Side-chain chemistry of a minibinder directed at YhbY

The site considered here on YhbY, a ribosome assembly RNA-binding protein from a Marinimicrobia bacterium, poses a problem of mixed chemistry. Aliphatic and aromatic groups lie among charged side chains and exposed loop backbone, so a binder must cover nonpolar surface while compensating polar groups for the water they lose.

Target sequence: MEINSKQKQLLKGVAHNTKPSIIIGKDGLTPGTLQSIKKALESKELIKIKFNAFKDSKNELAKNIELETKSSIISKIGNVFIYFRQNPDIEKRKYFLDKEI

Starting minibinder, 65 residues: FKRLRFQIEAALETAEALADGIASGLDPDTAEVVAEHVAYQVERIVALYRRLMRRLARGEPDPDQ

In silico complex, binder last:
Amino acid sequence: MEINSKQKQLLKGVAHNTKPSIIIGKDGLTPGTLQSIKKALESKELIKIKFNAFKDSKNELAKNIELETKSSIISKIGNVFIYFRQNPDIEKRKYFLDKEI
Amino acid sequence: FKRLRFQIEAALETAEALADGIASGLDPDTAEVVAEHVAYQVERIVALYRRLMRRLARGEPDPDQ
């Protein structure tokens, strides 16, 4: 999904003071953690993932998460990555990126 | 009325995120972008409410039961 700079500004603004929904620890990206990420994206569309471990390889893991969950990285701040996946069901969407801001 | 509640809750969540962001130093231009989105979410709530009330006035059942 292609997200322009104005849409990213909205999503980063909404996520500004939110807590991470998922924390990646020493166990890494386990199947259970991946499933938790998929569920969080489906319910919230917009989540933060914090890397407490694997800090040298966090960029690679973050890209793998993007591919495995079919989401988009909106922003990266240190060890925290903001992900967005629009719900395919329009009635379950919280954020409407097609509206001009 | 489940769809209406969902959209109300989404708008409330976004408005709370805006308030928390402002309190924690969110840049004013970005805060305005978020605020405009909250206004759009409210517009959707009103539109959905009107649609549901028109259907009920015509004797139609609640579509999201």

All structures and outcomes described here are computational predictions, untested by experiment.

At the start, the binder's first helix runs from target E91 and K94 toward H16 and N17, while its second meets target Q9, L10, G13 and V14 and the loop around F96. Each variant is made from, and compared with, the best design so far, called the parent sequence. Replacements always refer to the binder.

1. Replacing G with A at position 21, S with A at position 24 and V with I at position 33 is predicted to strengthen binding. Binder A21 rests against target H16, which glycine only grazes, and A24 trades a hydrogen bond to H16 for contact with target N17. The longer I33 reaches target Q9 as well as L10. Fuller packing may explain the gain, though no single replacement can be credited. All three are carried forward.

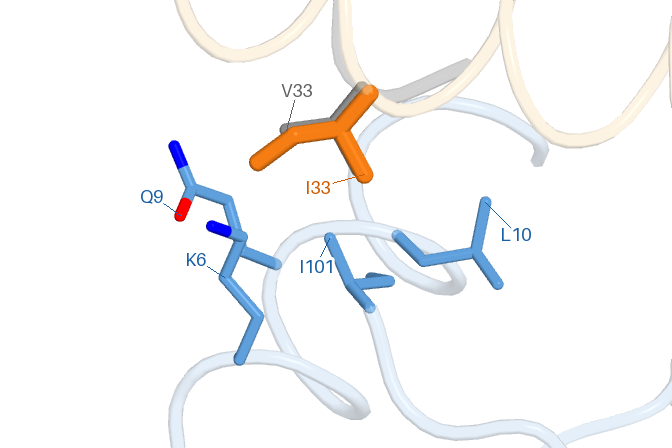
V to I at position 33, with the old side chain gray, the new one orange, and target K6, Q9, L10 and I101 blue. Each close-up shows one of several predicted models, with close polar atoms joined by dashes; some don't hold up in repeat predictions, and the text doesn't count them.

2. With R to Y at position 3 and V to H at position 34, computed binding goes down sharply. In the parent sequence, R3 lies against target E91 and V34 fits against target L10, G13 and V14. The variant cannot be placed reliably, perhaps because a larger, polar imidazole suits that nonpolar patch poorly.

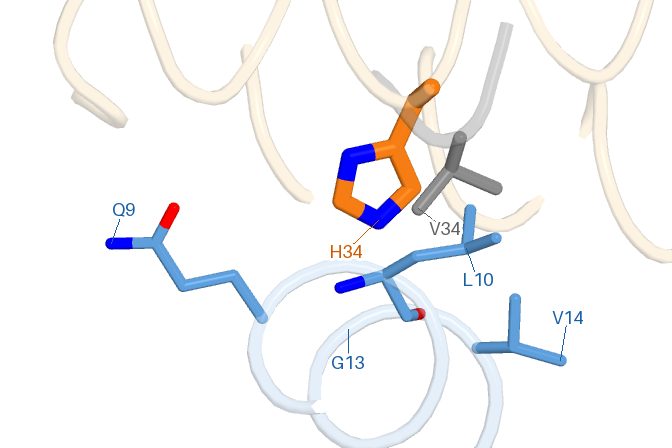
V to H at position 34, beside target Q9, L10, G13 and V14.

3. The predicted effect of A to Y at position 17 and V to I at position 46 is positive. Alanine only brushes target V14, whereas the tyrosine extends from the first helix to target T18, plausibly covering more surface. Position 46 has no lasting target contact in either form, although an effect within the binder remains possible. Both replacements are kept.

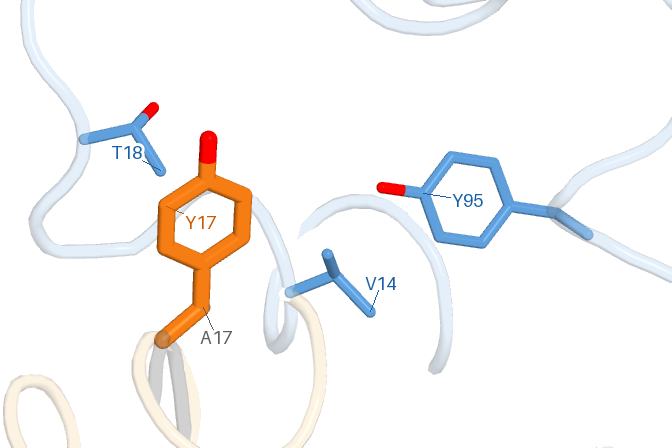
A to Y at position 17, near target V14, T18 and Y95.

4. Changing Q to R at position 7 and A to R at position 47 is predicted to stabilize the complex. Binder Q7 hydrogen-bonds to the backbone of target E91, while R7 forms a salt bridge with its carboxylate. Binder T14 also gains contact with target V14. Charge pairing is a likely contributor, since position 47 has no steady partner on the target. Both arginines join the parent sequence.

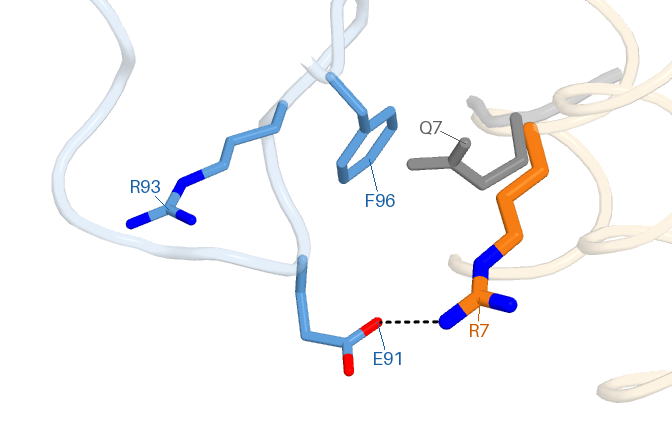
Q to R at position 7, with target E91, R93 and F96.

5. The variant with R to Y at position 7 and Y to F at position 40 underperforms in silico. Binder Y7 touches target E91 but cannot pair with its charge. F40 retains target F96 and K99 and adds I101, yet lacks the hydroxyl and loses the hydrogen bond to the K99 backbone. These polar losses seem to outweigh the added packing and a new bond from binder R44 to the backbone of target R93.

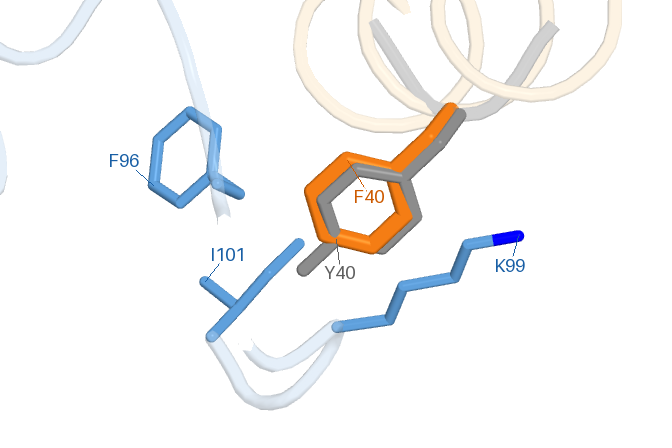
Y to F at position 40, beside target F96, K99 and I101.

6. Y to R at position 17, together with A to T at position 24, is predicted to weaken binding. R17 keeps contact with target T18, adds V14 and hydrogen-bonds to Y95, while T24 bonds to target H16. Binder T14 loses target V14, but otherwise the contacts do not explain the decline. The new hydrogen bonds may simply fail to repay the cost of displacing water.

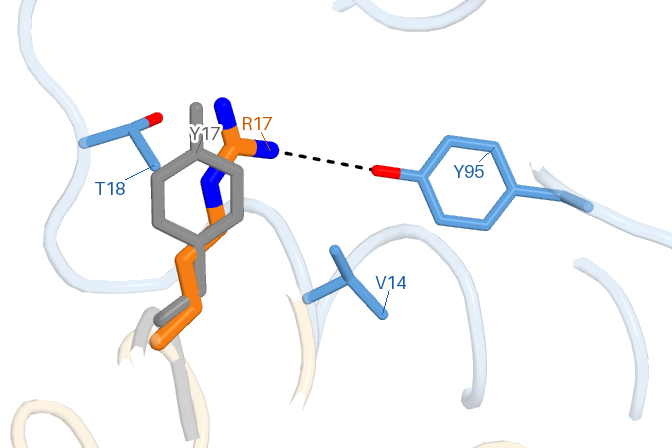
Y to R at position 17, near target V14, T18 and Y95.

7. For T to I at position 14 and A to G at position 21, the predicted effect is strongly negative. I14 meets target Y95 instead of V14, and G21 scarcely reaches target H16. Binder R7 exchanges its salt bridge to target E91 for contacts with R93 and F96, and binder A10 loses target K94. Such scattered changes suggest that the first helix sits differently.

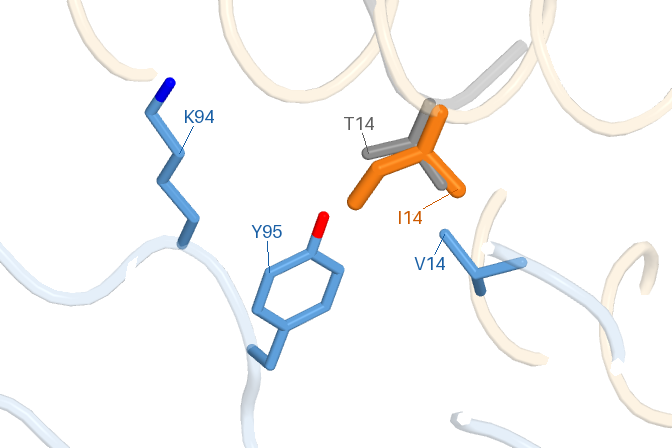
T to I at position 14, with target V14, K94 and Y95.

8. Computed binding goes down with Y to A at position 17 and A to G at position 21. A17 touches target V14 in place of T18, G21 gives up close packing against target H16, and binder T14 and L26 lose target V14 and G13, respectively. The smaller residues probably leave the fit looser. Because variant 7 shares G21 and fares much worse, its isoleucine may carry a cost of its own.

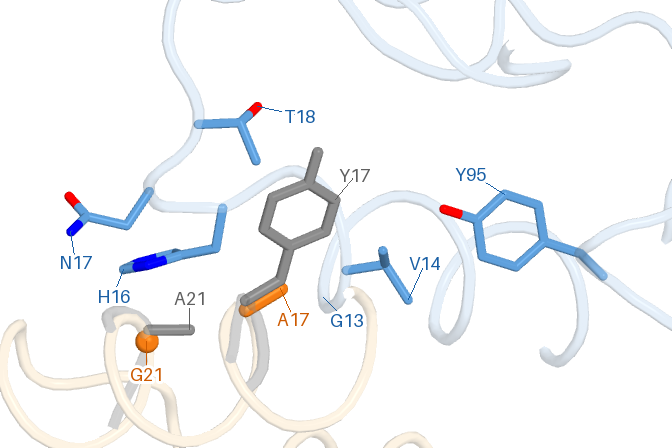
Y to A at position 17 and A to G at position 21, near target V14, H16, N17 and T18.

9. R to H at position 7 with A to I at position 10 is predicted to destabilize the complex severely. No dependable binding geometry emerges. Histidine, shorter and mostly neutral, is unlikely to preserve the salt bridge to target E91, and a branched isoleucine may crowd target K94 where alanine fits.

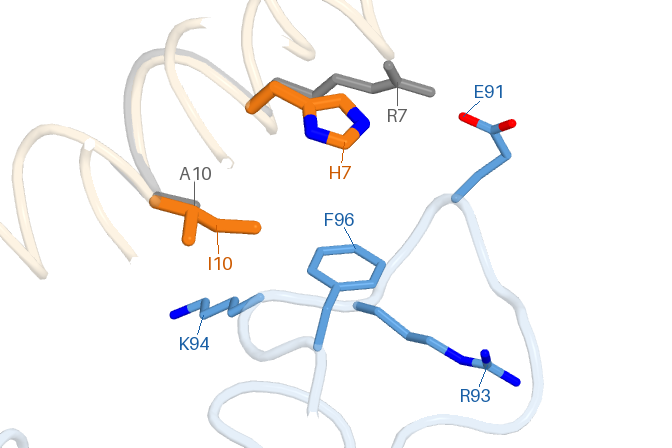
A to I at position 10 and R to H at position 7, overlaid on the parent pose with target E91, R93, K94 and F96.

10. Replacing R with L at position 3 and Y with Q at position 40 has a negative predicted effect. L3 still touches target E91 but forfeits the salt bridge. Q40 hydrogen-bonds to target D98, giving up tyrosine's packing against F96 and K99 and its bond to the K99 backbone. As in variant 5, either the lost charge pair or the lost tyrosine could be responsible.

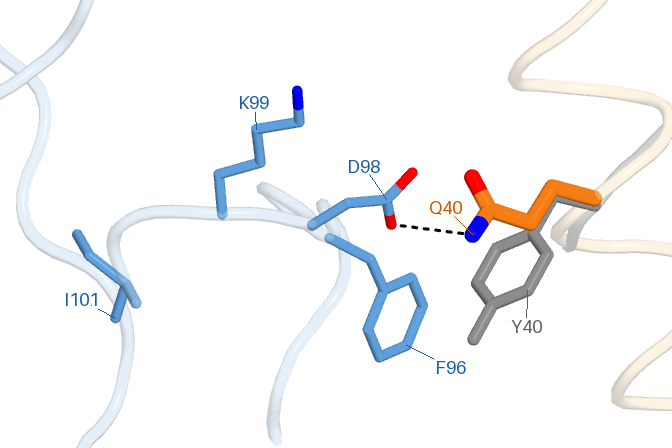
Y to Q at position 40, beside target F96, D98, K99 and I101.

11. A variant carrying A to E at position 10 and R to K at position 44 underperforms badly in silico. In the parent sequence, A10 sits against target K94 and R44 against target F96, but the variant's placement is uncertain. Glutamate may be too large despite its complementary charge, and lysine lacks the flat guanidinium group that can lie against an aromatic ring.

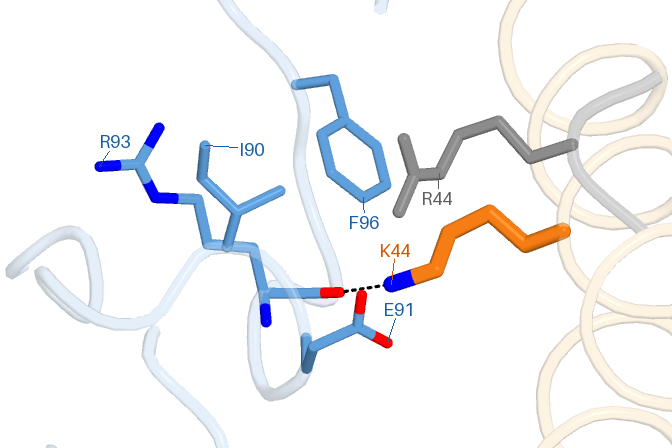
R to K at position 44, with target I90, E91, R93 and F96.

12. T to Q at position 30 and H to K at position 37 are predicted to weaken binding greatly. Binder T30 hydrogen-bonds to target Q9, while H37 nestles among target L10, Y95 and F96 and bonds to the F96 backbone. The new contacts cannot be assigned, but a flexible, charged lysine seems a poor substitute for a ring that both packs and hydrogen-bonds.

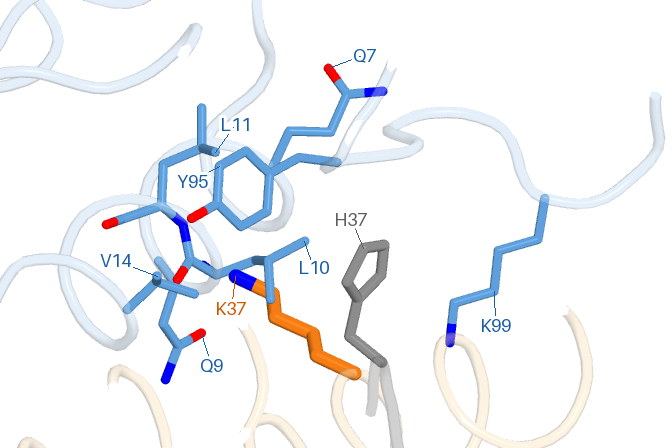
H to K at position 37, overlaid on the parent pose near target L10, V14 and Y95.

13. Computed binding falls steeply with D to S at position 27 and Q to R at position 41. D27, in the binder's loop, only skims target Q9, whereas Q41 hydrogen-bonds to the backbone of target K94. The modelled arrangement is unreliable. Arginine may bring unwelcome bulk and charge to a basic target segment, or serine may alter the binder's loop.

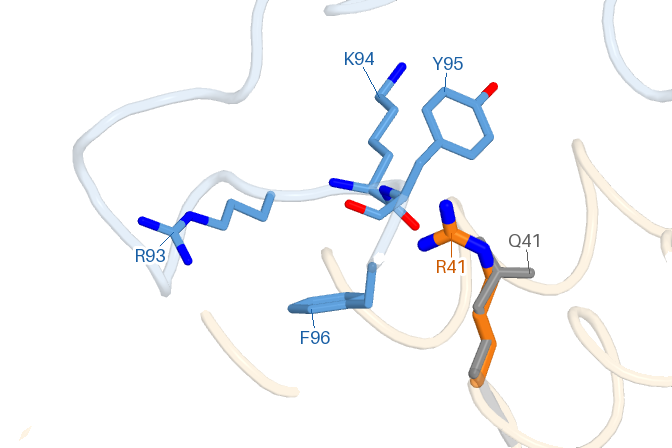
Q to R at position 41, superimposed on the parent pose with target R93, K94, Y95 and F96.

14. The predicted effect of R to K at position 3 and E to A at position 13 is strongly negative. Both original residues form salt bridges, R3 with target E91 and E13 with target K94, and the variant finds no well-defined placement. Lysine retains its charge while alanine removes one, making position 13 the likelier cause, though neither is tested alone.

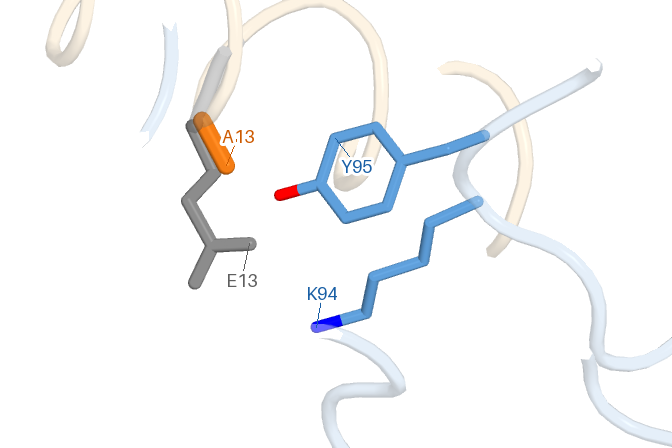
E to A at position 13, overlaid on the parent pose beside target K94 and Y95.

15. Together, F to R at position 6, T to A at position 14 and I to K at position 33 are predicted to destabilize the complex greatly. In the parent sequence, F6 lies against target K92 and K94, T14 against target V14, and I33 against target Q9 and L10. With no trustworthy structure for the variant, repulsion from the target lysines and lost nonpolar packing are only plausible explanations.

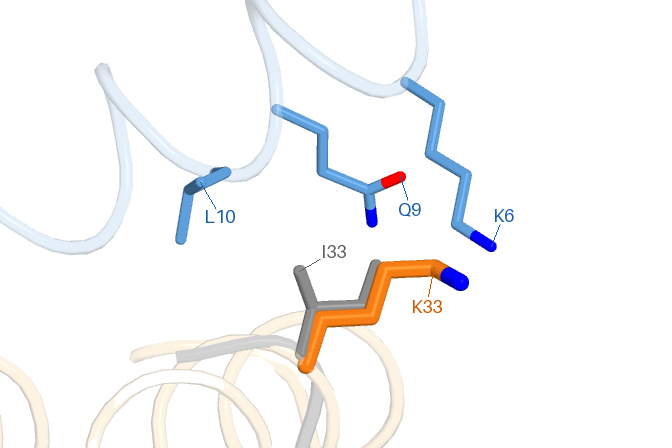
I to K at position 33, superimposed on the parent pose near target K6, Q9 and L10.

16. The combination of Y to A at position 17, A to S at position 24 and D to E at position 64 underperforms in silico. A17 no longer reaches target T18, binder T14 loses target V14, and position 64 makes no steady contact. New hydrogen bonds, from S24 to target N17 and from R7 to the backbone of target E91 and R93, apparently do not compensate.

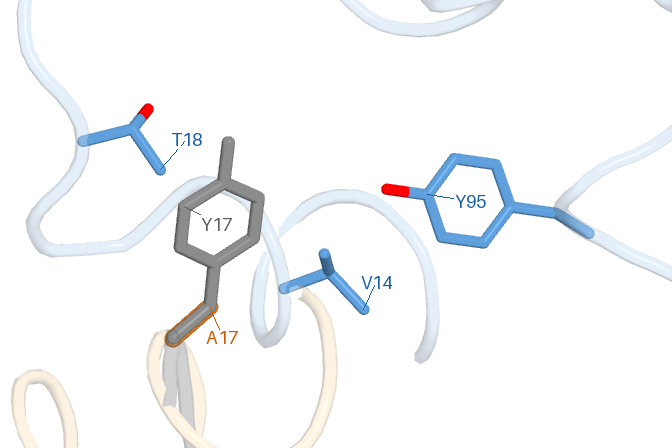
Y to A at position 17, with target V14, T18 and Y95.

The best design is variant 4, which carries R7, Y17, A21, A24, I33, I46 and R47. It far outperforms the starting design in silico, and its interface is predicted with confidence.

Final sequence: FKRLRFRIEAALETAEYLADAIAAGLDPDTAEIVAEHVAYQVERIIRLYRRLMRRLARGEPDPDQ

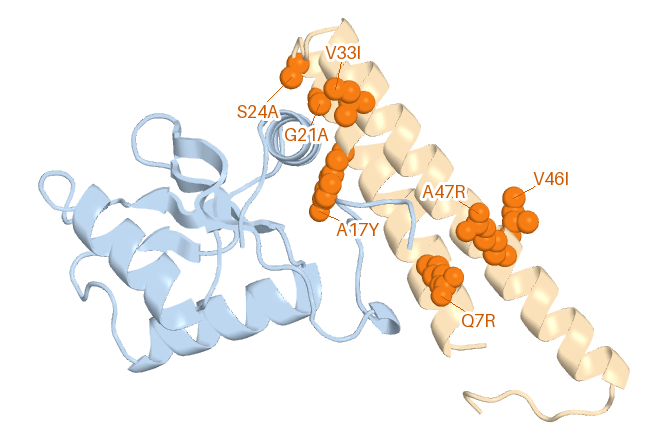
The final complex, with the target pale blue, the binder pale orange and side chains that differ from the start as orange spheres.

On the binder's first helix, the predictions favor complementary charges: arginines at positions 3 and 7 for target E91, and glutamate at 13 for target K94. They also favor phenylalanine at 6 against the target lysines, small alanines at 10, 21 and 24, threonine at 14 against target V14, and tyrosine at 17 reaching target T18. On the second helix, they favor aliphatic I33 and V34 over the patch around target L10, T30 bonding to target Q9, R44 against target F96, and H37, Y40 and Q41 bonding to the target's loop backbone.

Because replacements always come in groups, these individual preferences remain inferences. The predictions argue against bulk at binder positions 10, 14 and 34, glycine at 21, new positive charge at 6, 33, 37 or 41, and giving up an established salt bridge or aromatic contact for an extra hydrogen bond.